# Antibody variants against L-rhamnose mutarotase

The target was L-rhamnose mutarotase from Paraburkholderia xenovorans.

Target sequence: METIAFRMVLNPGMREEYERRHAQIWPELVDALHNAGVRDYRIFFDPDSHHLFAMLTRHNHHTMNELPQLDVMRKWWDYMADIMQTAADHTPLQQPLEPVFHLNSLS

Starting antibody Fv, numbered sequentially along each chain: VH: QVQLVQSGAEVKKPGASVKVSCKASGYTFTDYYINWMRQAPGQGLEWMGWIRASKGYATYADKFQGRVTFTLDTSISTAYMELSRLRSDDTAVYYCARSDAKYSDFAFDYWGQGTLVTVSS VL: DVVMTQSPLSLPVTLGQPASISCRSSQSLVFNDGNNLLHWYLQKPGQSPQLLIYLASNRASGVPDRFSGSGSGTDFTLKISRVEAEDVGVYYCMQTIRRQITFGQGTKLEIK

This is the structural model for those sequences.
């Protein structure tokens, strides 16, 4: 298992809409993410910058790099494109974040 | 060989609509996007939007939202652009071009030959 | 919208000499994977545009190696090491980093 983090950008005023759409996240998309090896996936919103900070755990042999080829992933990104910053093909713009500290859990 | 062949030149009056076709060959049509551009006489290129050939999802440049519609006939590998409520400043050459769904670069690697649309009163 | 600014807008060049075209963007063109989503096209007189360079520096298929692209972030350059008669036309940069795709104004290359 490995942990990654990245930052995305939400359009101004769209926090409640972003939350509403994820509250209704498509079961097929959830399945696609799990099948790609994604686990514990959390997204935090910074109201000052309008940045979204995502952190997820994934299997070491994940297939997240194949998600952009999936119809359900493309449809989800089309759906989300009006409320966040994306590239021309609607892929969300992401800035990878570098790990700087990990305090291990107590066993 | 990849080809995009567009319909012939059109002359229209203000207030009319025009529909330009773009027929693709030499590749799997549903694996790509079709982008539409225009170029007014002596001017630069202007992007109008795209349509994804697999499911017909379309997005439009803000300037054209509400006046332009993209459609497909996948049985003949053809995309269409319809521009309504034409004005004289819509006189331009209209181009289709493809971009790859597999790579996020979204560069336009093949272009149609262009279709001149003249709008005159 | 991302504004793409080309310089110069007119470029007279002596046959066989180098040429350089600048493209600047109002926002960073860096994508999630570190690639710059900046592409160059040539429109020869009376023809459709053709792709020259994609992702700032990759030559498209069939494009001669005298064409090269460089730059990152907001500043990009197209270079022609030795201009030939067939290079005459208008050069455009284009960004695909945002939902609204935009082109530069064009640079007209002419043999003087």

Every structure and binding effect described here was predicted by computation, not measured.

## Light-chain N32F and T96M

Checked in silico, light-chain N32F with T96M looked like a large downgrade. Light-chain N32 had hydrogen-bonded to the backbone of target P92 and Q94, which a phenylalanine side chain cannot do. The variant could not be placed reliably, so its contacts were unknown, and the starting design remained the incumbent.

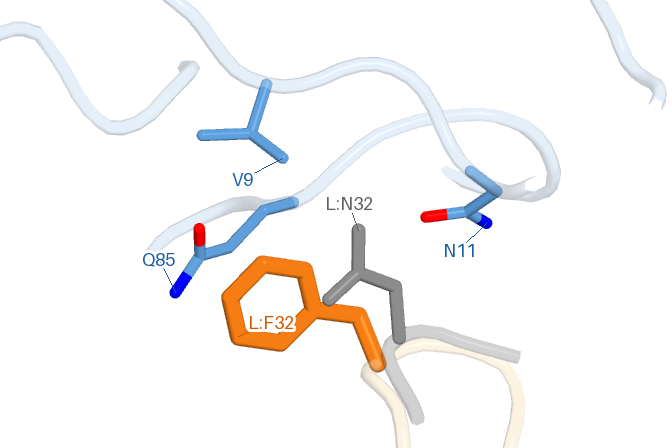
Light-chain N32F near target V9, N11 and Q85, with the old binder overlaid on the new pose (old side chain gray, new orange, target blue). Throughout, dashed lines are the polar contacts of just the one model drawn; a bond that most other predictions lack is treated as absent in the text.

## Light-chain N32D and R98V

Light-chain N32D with R98V was expected to weaken the complex greatly. Aspartate resembles asparagine in shape but cannot donate hydrogen bonds to backbone carbonyls, and valine might have lost arginine's contact with target L93. Without a trustworthy pose, both explanations remained conjecture.

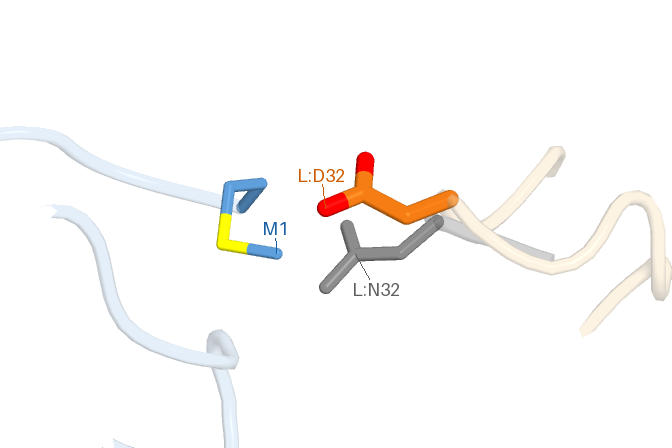
Light-chain N32D near target M1, with the old binder overlaid on the new pose.

## Heavy-chain Y33R and W50K

With heavy-chain Y33R and W50K in place, the modelled binder fell far below the incumbent. The tryptophan had bonded to the backbone of target A88 and rested against D89 and H90. Losing its ring while adding two positive charges may have disrupted that patch, though no dependable pose emerged.

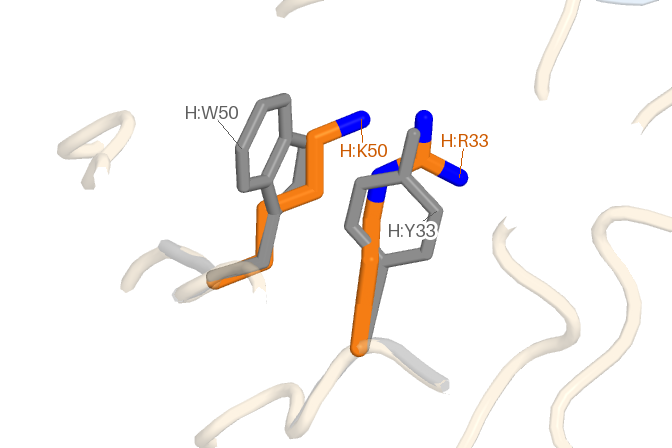
Heavy-chain W50K and Y33R, with the old binder overlaid on the new pose.

## Heavy-chain W50H

Heavy-chain W50H alone looked like a downgrade in silico. Histidine only grazed target A88 and H90, losing tryptophan's hydrogen bond and packing. Bonds to target Q69 and D89 also disappeared, and new polar contacts from heavy-chain Y33 and R52 did not compensate. The site apparently needed the larger ring.

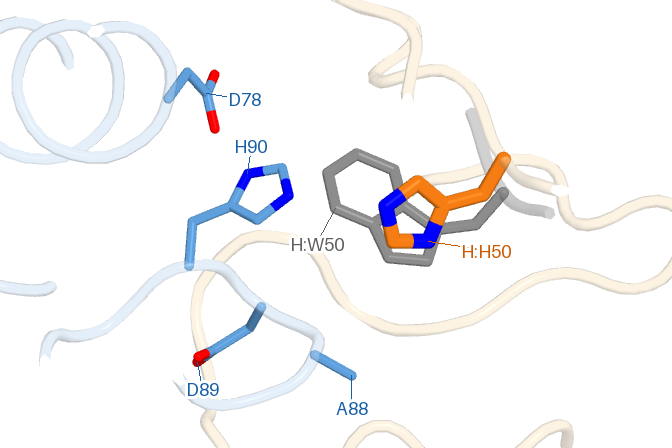
Heavy-chain W50H with target D78, A88, D89 and H90.

## Light-chain F31V and N32P

Light-chain F31V with N32P was predicted to weaken the complex severely. The phenylalanine had covered target A87, T91 and L93. Valine offers less surface, while proline lacks asparagine's donor and constrains the loop. The pose was too uncertain to confirm either explanation.

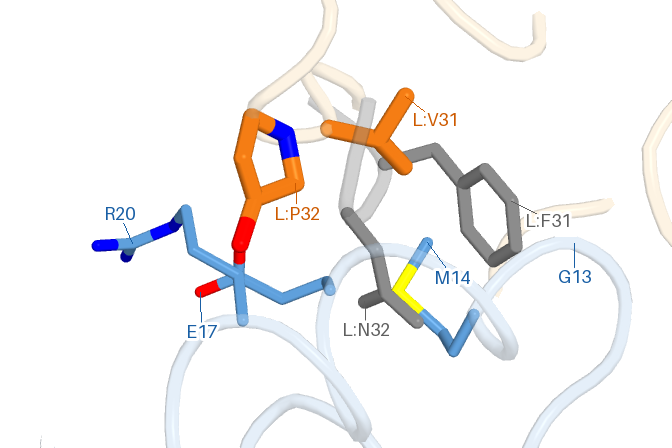
Light-chain N32P and F31V near target G13, M14, E17 and R20, with the old binder overlaid on the new pose.

## Heavy-chain Y57N and K102H

Carrying heavy-chain Y57N and K102H, the binder was predicted to underperform the incumbent. Asparagine traded tyrosine's packing against target D78 and H90 for a hydrogen bond to D78. Histidine kept the backbone bond to target Q69, making the lost ring the likelier cause.

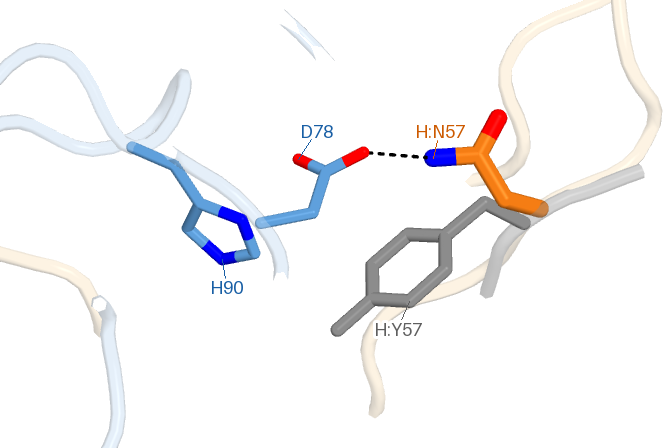
Heavy-chain Y57N with target D78 and H90.

## Heavy-chain K55D and Y57F

In silico, heavy-chain K55D with Y57F looked like an upgrade, and both edits were carried forward. Phenylalanine preserved the packing against target D78 and H90, suggesting that the hydroxyl was dispensable. Aspartate replaced a positive charge near target K75 and may have eased repulsion. That contact was marginal, however, and neither edit was tested alone.

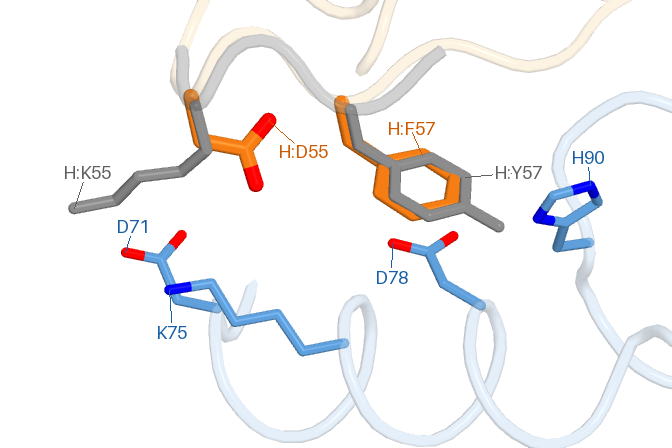
Heavy-chain Y57F and K55D with target D71, K75, D78 and H90.

## Heavy-chain Y33F and light-chain I97Y

Heavy-chain Y33F with light-chain I97Y was expected to weaken the complex sharply. The new phenylalanine still skimmed target D89 but no longer R74, and the new tyrosine met target L93 as isoleucine had. Heavy-chain T59 lost its packing against target H90. These modest shifts did not explain so large a decline.

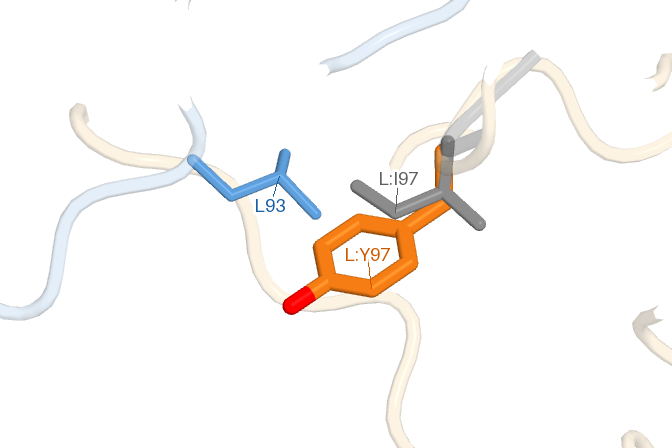
Light-chain I97Y with target L93.

## Heavy-chain F57S and light-chain T96Y

With heavy-chain F57S and light-chain T96Y, the modelled binder trailed the incumbent. Tyrosine retained the backbone bond to target A88. Serine bonded to target D78 but surrendered the packing against D78 and H90. As with asparagine earlier, a small polar residue seemed a poor substitute for the ring.

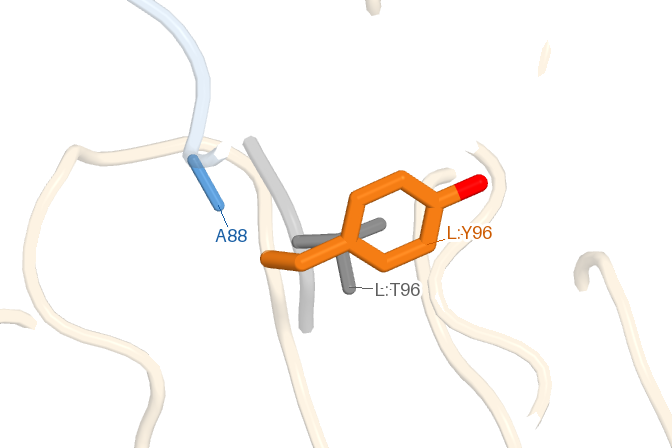
Light-chain T96Y with target A88.

## Light-chain R99K

Checked computationally, light-chain R99K looked like an upgrade and joined the incumbent. Arginine had lain against target A81 and H90, with a backbone bond to T86. Lysine kept the packing and instead bonded to the backbone of target A81 and M84, perhaps because its compact amine fitted those carbonyls better. Heavy-chain A101 also gained contacts with target R74 and D89.

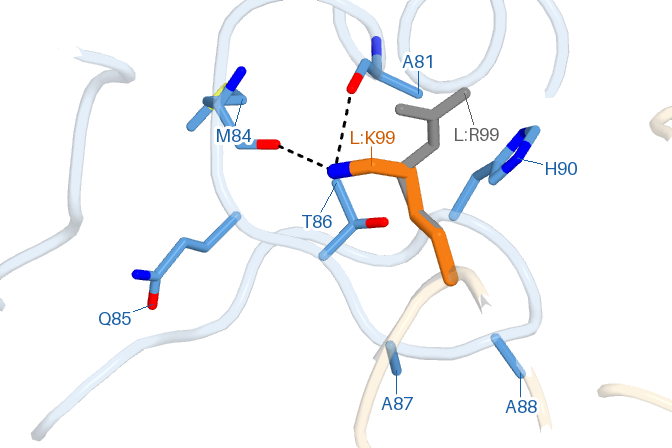
Light-chain R99K with target A81, M84, T86 and H90.

## Light-chain T96A

Light-chain T96A was expected to leave binding about unchanged and was not kept. The bond to target A88 ran between backbones, so it survived the smaller side chain. Elsewhere, heavy-chain S104 gained a bond to target T91, while heavy-chain A101 lost its new contacts.

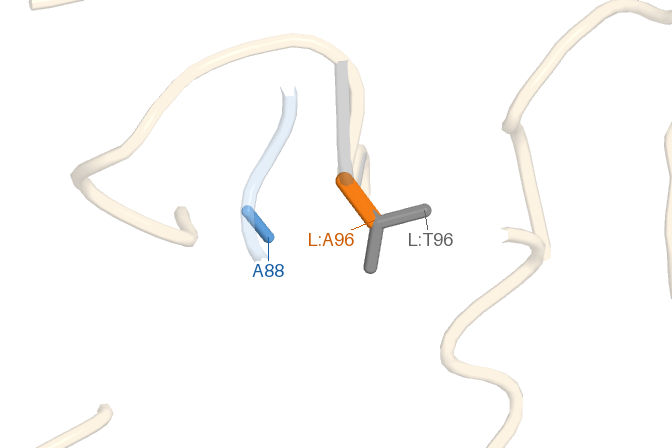
Light-chain T96A with target A88.

## Light-chain I97M and R98I

With light-chain I97M and R98I in place, predicted binding fell far short of the incumbent's. Methionine settled against target L93, but isoleucine lost arginine's packing there and its backbone bond to target A88. A side chain branched close to the backbone may have displaced the loop.

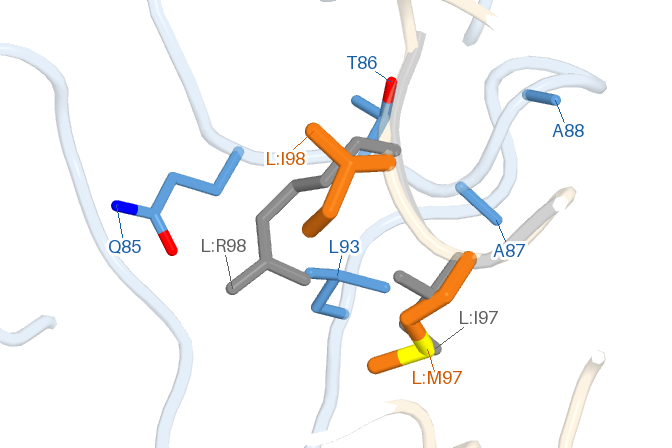
Light-chain R98I and I97M with target T86, A87, A88 and L93.

## Heavy-chain T59R and A101Y

Heavy-chain T59R with A101Y looked like a downgrade in silico. Arginine added a hydrogen bond to target H90, and tyrosine reached target P68, but bonds to target R74 and D89 were lost. Heavy-chain D55 also approached the like charge of target D78. These costs may have outweighed the added contacts.

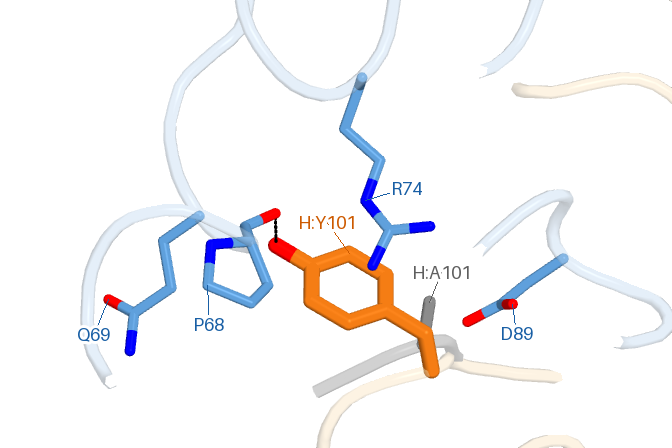
Heavy-chain A101Y with target P68, Q69, R74 and D89.

## Light-chain N32S and R98G

Light-chain N32S with R98G was predicted to weaken the complex. Serine touched target Q94 and P96 but lost the bonds to the backbone of P92 and Q94, probably for lack of reach. Glycine kept the backbone bond to target A88 but had no side chain to cover L93.

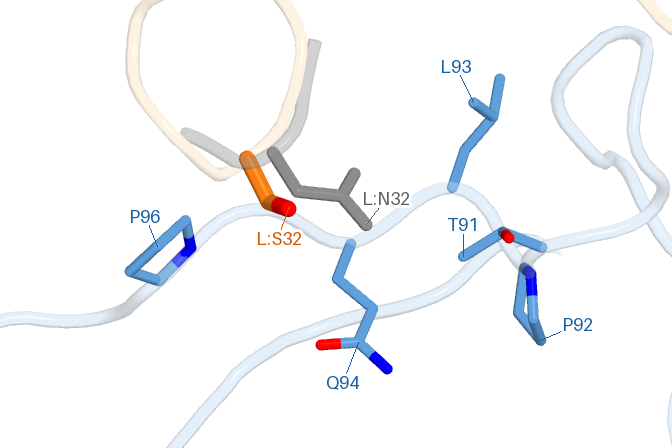
Light-chain N32S with target P92, L93, Q94 and P96.

## Light-chain T96M

With light-chain T96M, the modelled binder roughly matched the incumbent, which stayed in place. The backbone bond to target A88 again survived. This tolerance pointed to light-chain N32F as the main problem in the first variant, although the background had since changed.

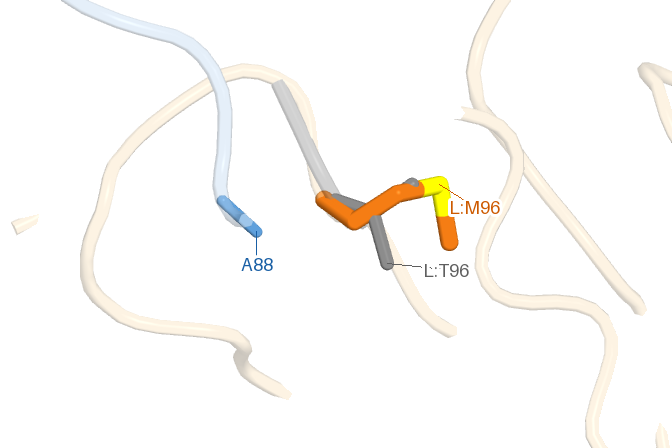
Light-chain T96M with target A88.

## Heavy-chain F106M and light-chain T96A

In silico, heavy-chain F106M with light-chain T96A looked like a slight upgrade, and both were kept. Methionine lay against target A88 and D89 as phenylalanine had, and alanine retained its backbone bond to A88. Since the alanine alone had been neutral, the small gain probably involved methionine, whose flexibility may have improved the fit.

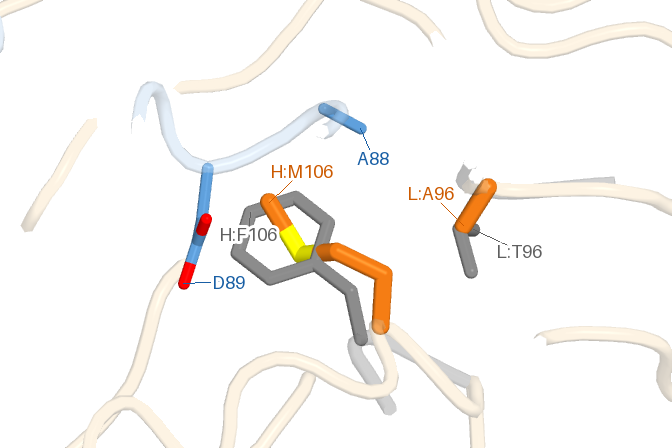
Heavy-chain F106M and light-chain T96A with target A88 and D89.

## Heavy-chain Y33R and light-chain L37E

Heavy-chain Y33R with light-chain L37E was expected to loosen the complex. Arginine replaced tyrosine's packing against target D89 with a salt bridge, but sat near target R74, where repulsion may have offset it. Glutamate lost leucine's faint contact with target A87.

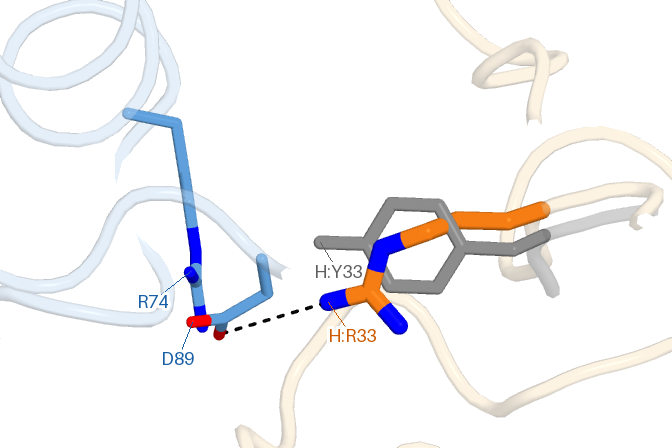
Heavy-chain Y33R with target R74 and D89.

## Heavy-chain F57R and light-chain N32L

Bearing heavy-chain F57R and light-chain N32L, the binder was predicted to lag far behind the incumbent. Arginine bonded to the backbone of target D78 but lost the ring's contact with H90. Leucine could not reproduce asparagine's bonds to target P92 and Q94, and light-chain F31 and R98 lost their packing against target L93. Both edits plausibly contributed.

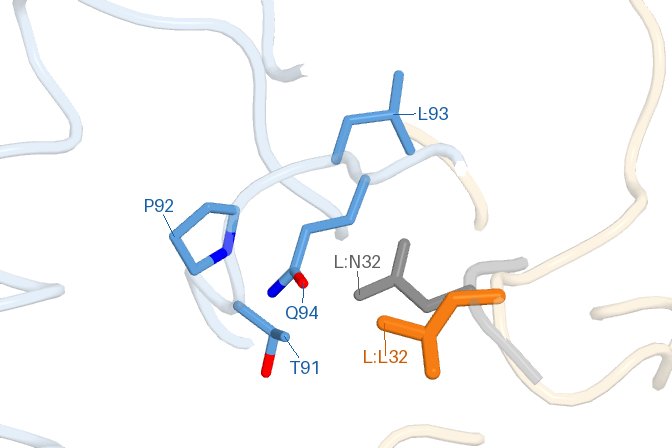
Light-chain N32L with target T91, P92, L93 and Q94.

## Heavy-chain R52Y and K102Q

Heavy-chain R52Y with K102Q looked like a major downgrade in silico. Tyrosine lost arginine's salt bridge to target D78 and merely brushed D71, while glutamine lost the backbone bond to target Q69. New bonds to target R74 apparently could not make up the difference.

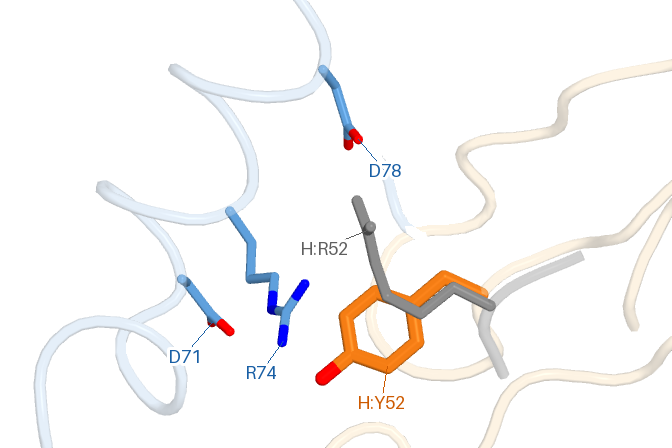
Heavy-chain R52Y with target D71, R74 and D78.

## Heavy-chain K55D, Y57F and F106M with light-chain T96A and R99K

The best design combined these five edits. It was predicted to bind far better than the start, and its interface was modelled with confidence.

Final sequence: VH: QVQLVQSGAEVKKPGASVKVSCKASGYTFTDYYINWMRQAPGQGLEWMGWIRASDGFATYADKFQGRVTFTLDTSISTAYMELSRLRSDDTAVYYCARSDAKYSDMAFDYWGQGTLVTVSS VL: DVVMTQSPLSLPVTLGQPASISCRSSQSLVFNDGNNLLHWYLQKPGQSPQLLIYLASNRASGVPDRFSGSGSGTDFTLKISRVEAEDVGVYYCMQAIRKQITFGQGTKLEIK

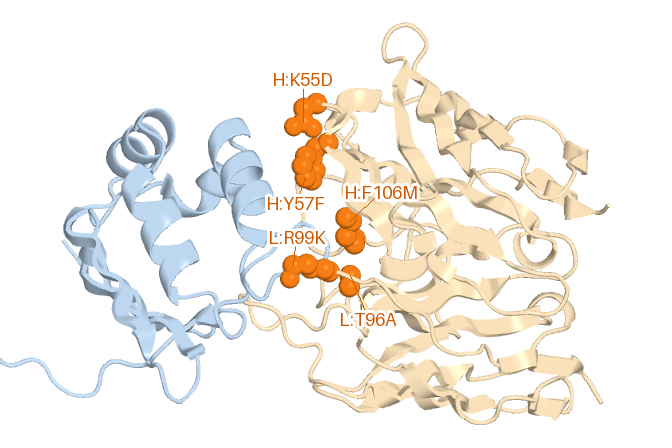
The final complex, with the target pale blue, the binder pale orange and side chains that differ from the start as orange spheres.

## What this target wanted from a binder

The predictions favored a grip on the target loop from A87 to Q94. Heavy-chain W50 supplied a large ring and a hydrogen bond, light-chain F31 supplied aromatic packing, and light-chain N32 offered an amide to the target backbone. Light-chain positions 96 and 98 held target A88 through their backbones. The former tolerated threonine, alanine or methionine, whereas the latter did best as arginine.

Around that core, the predictions favored heavy-chain R52 opposite target D78, an aromatic ring at heavy-chain 57, and lysine at light-chain 99. Support was weaker for methionine at heavy-chain 106 and aspartate at heavy-chain 55.

They disfavored shrinking heavy-chain W50, replacing light-chain N32, exchanging the ring at heavy-chain 57 for a polar side chain, and placing arginine beside target R74. Most of these lessons came from paired edits, so their assignment to single positions remained an inference.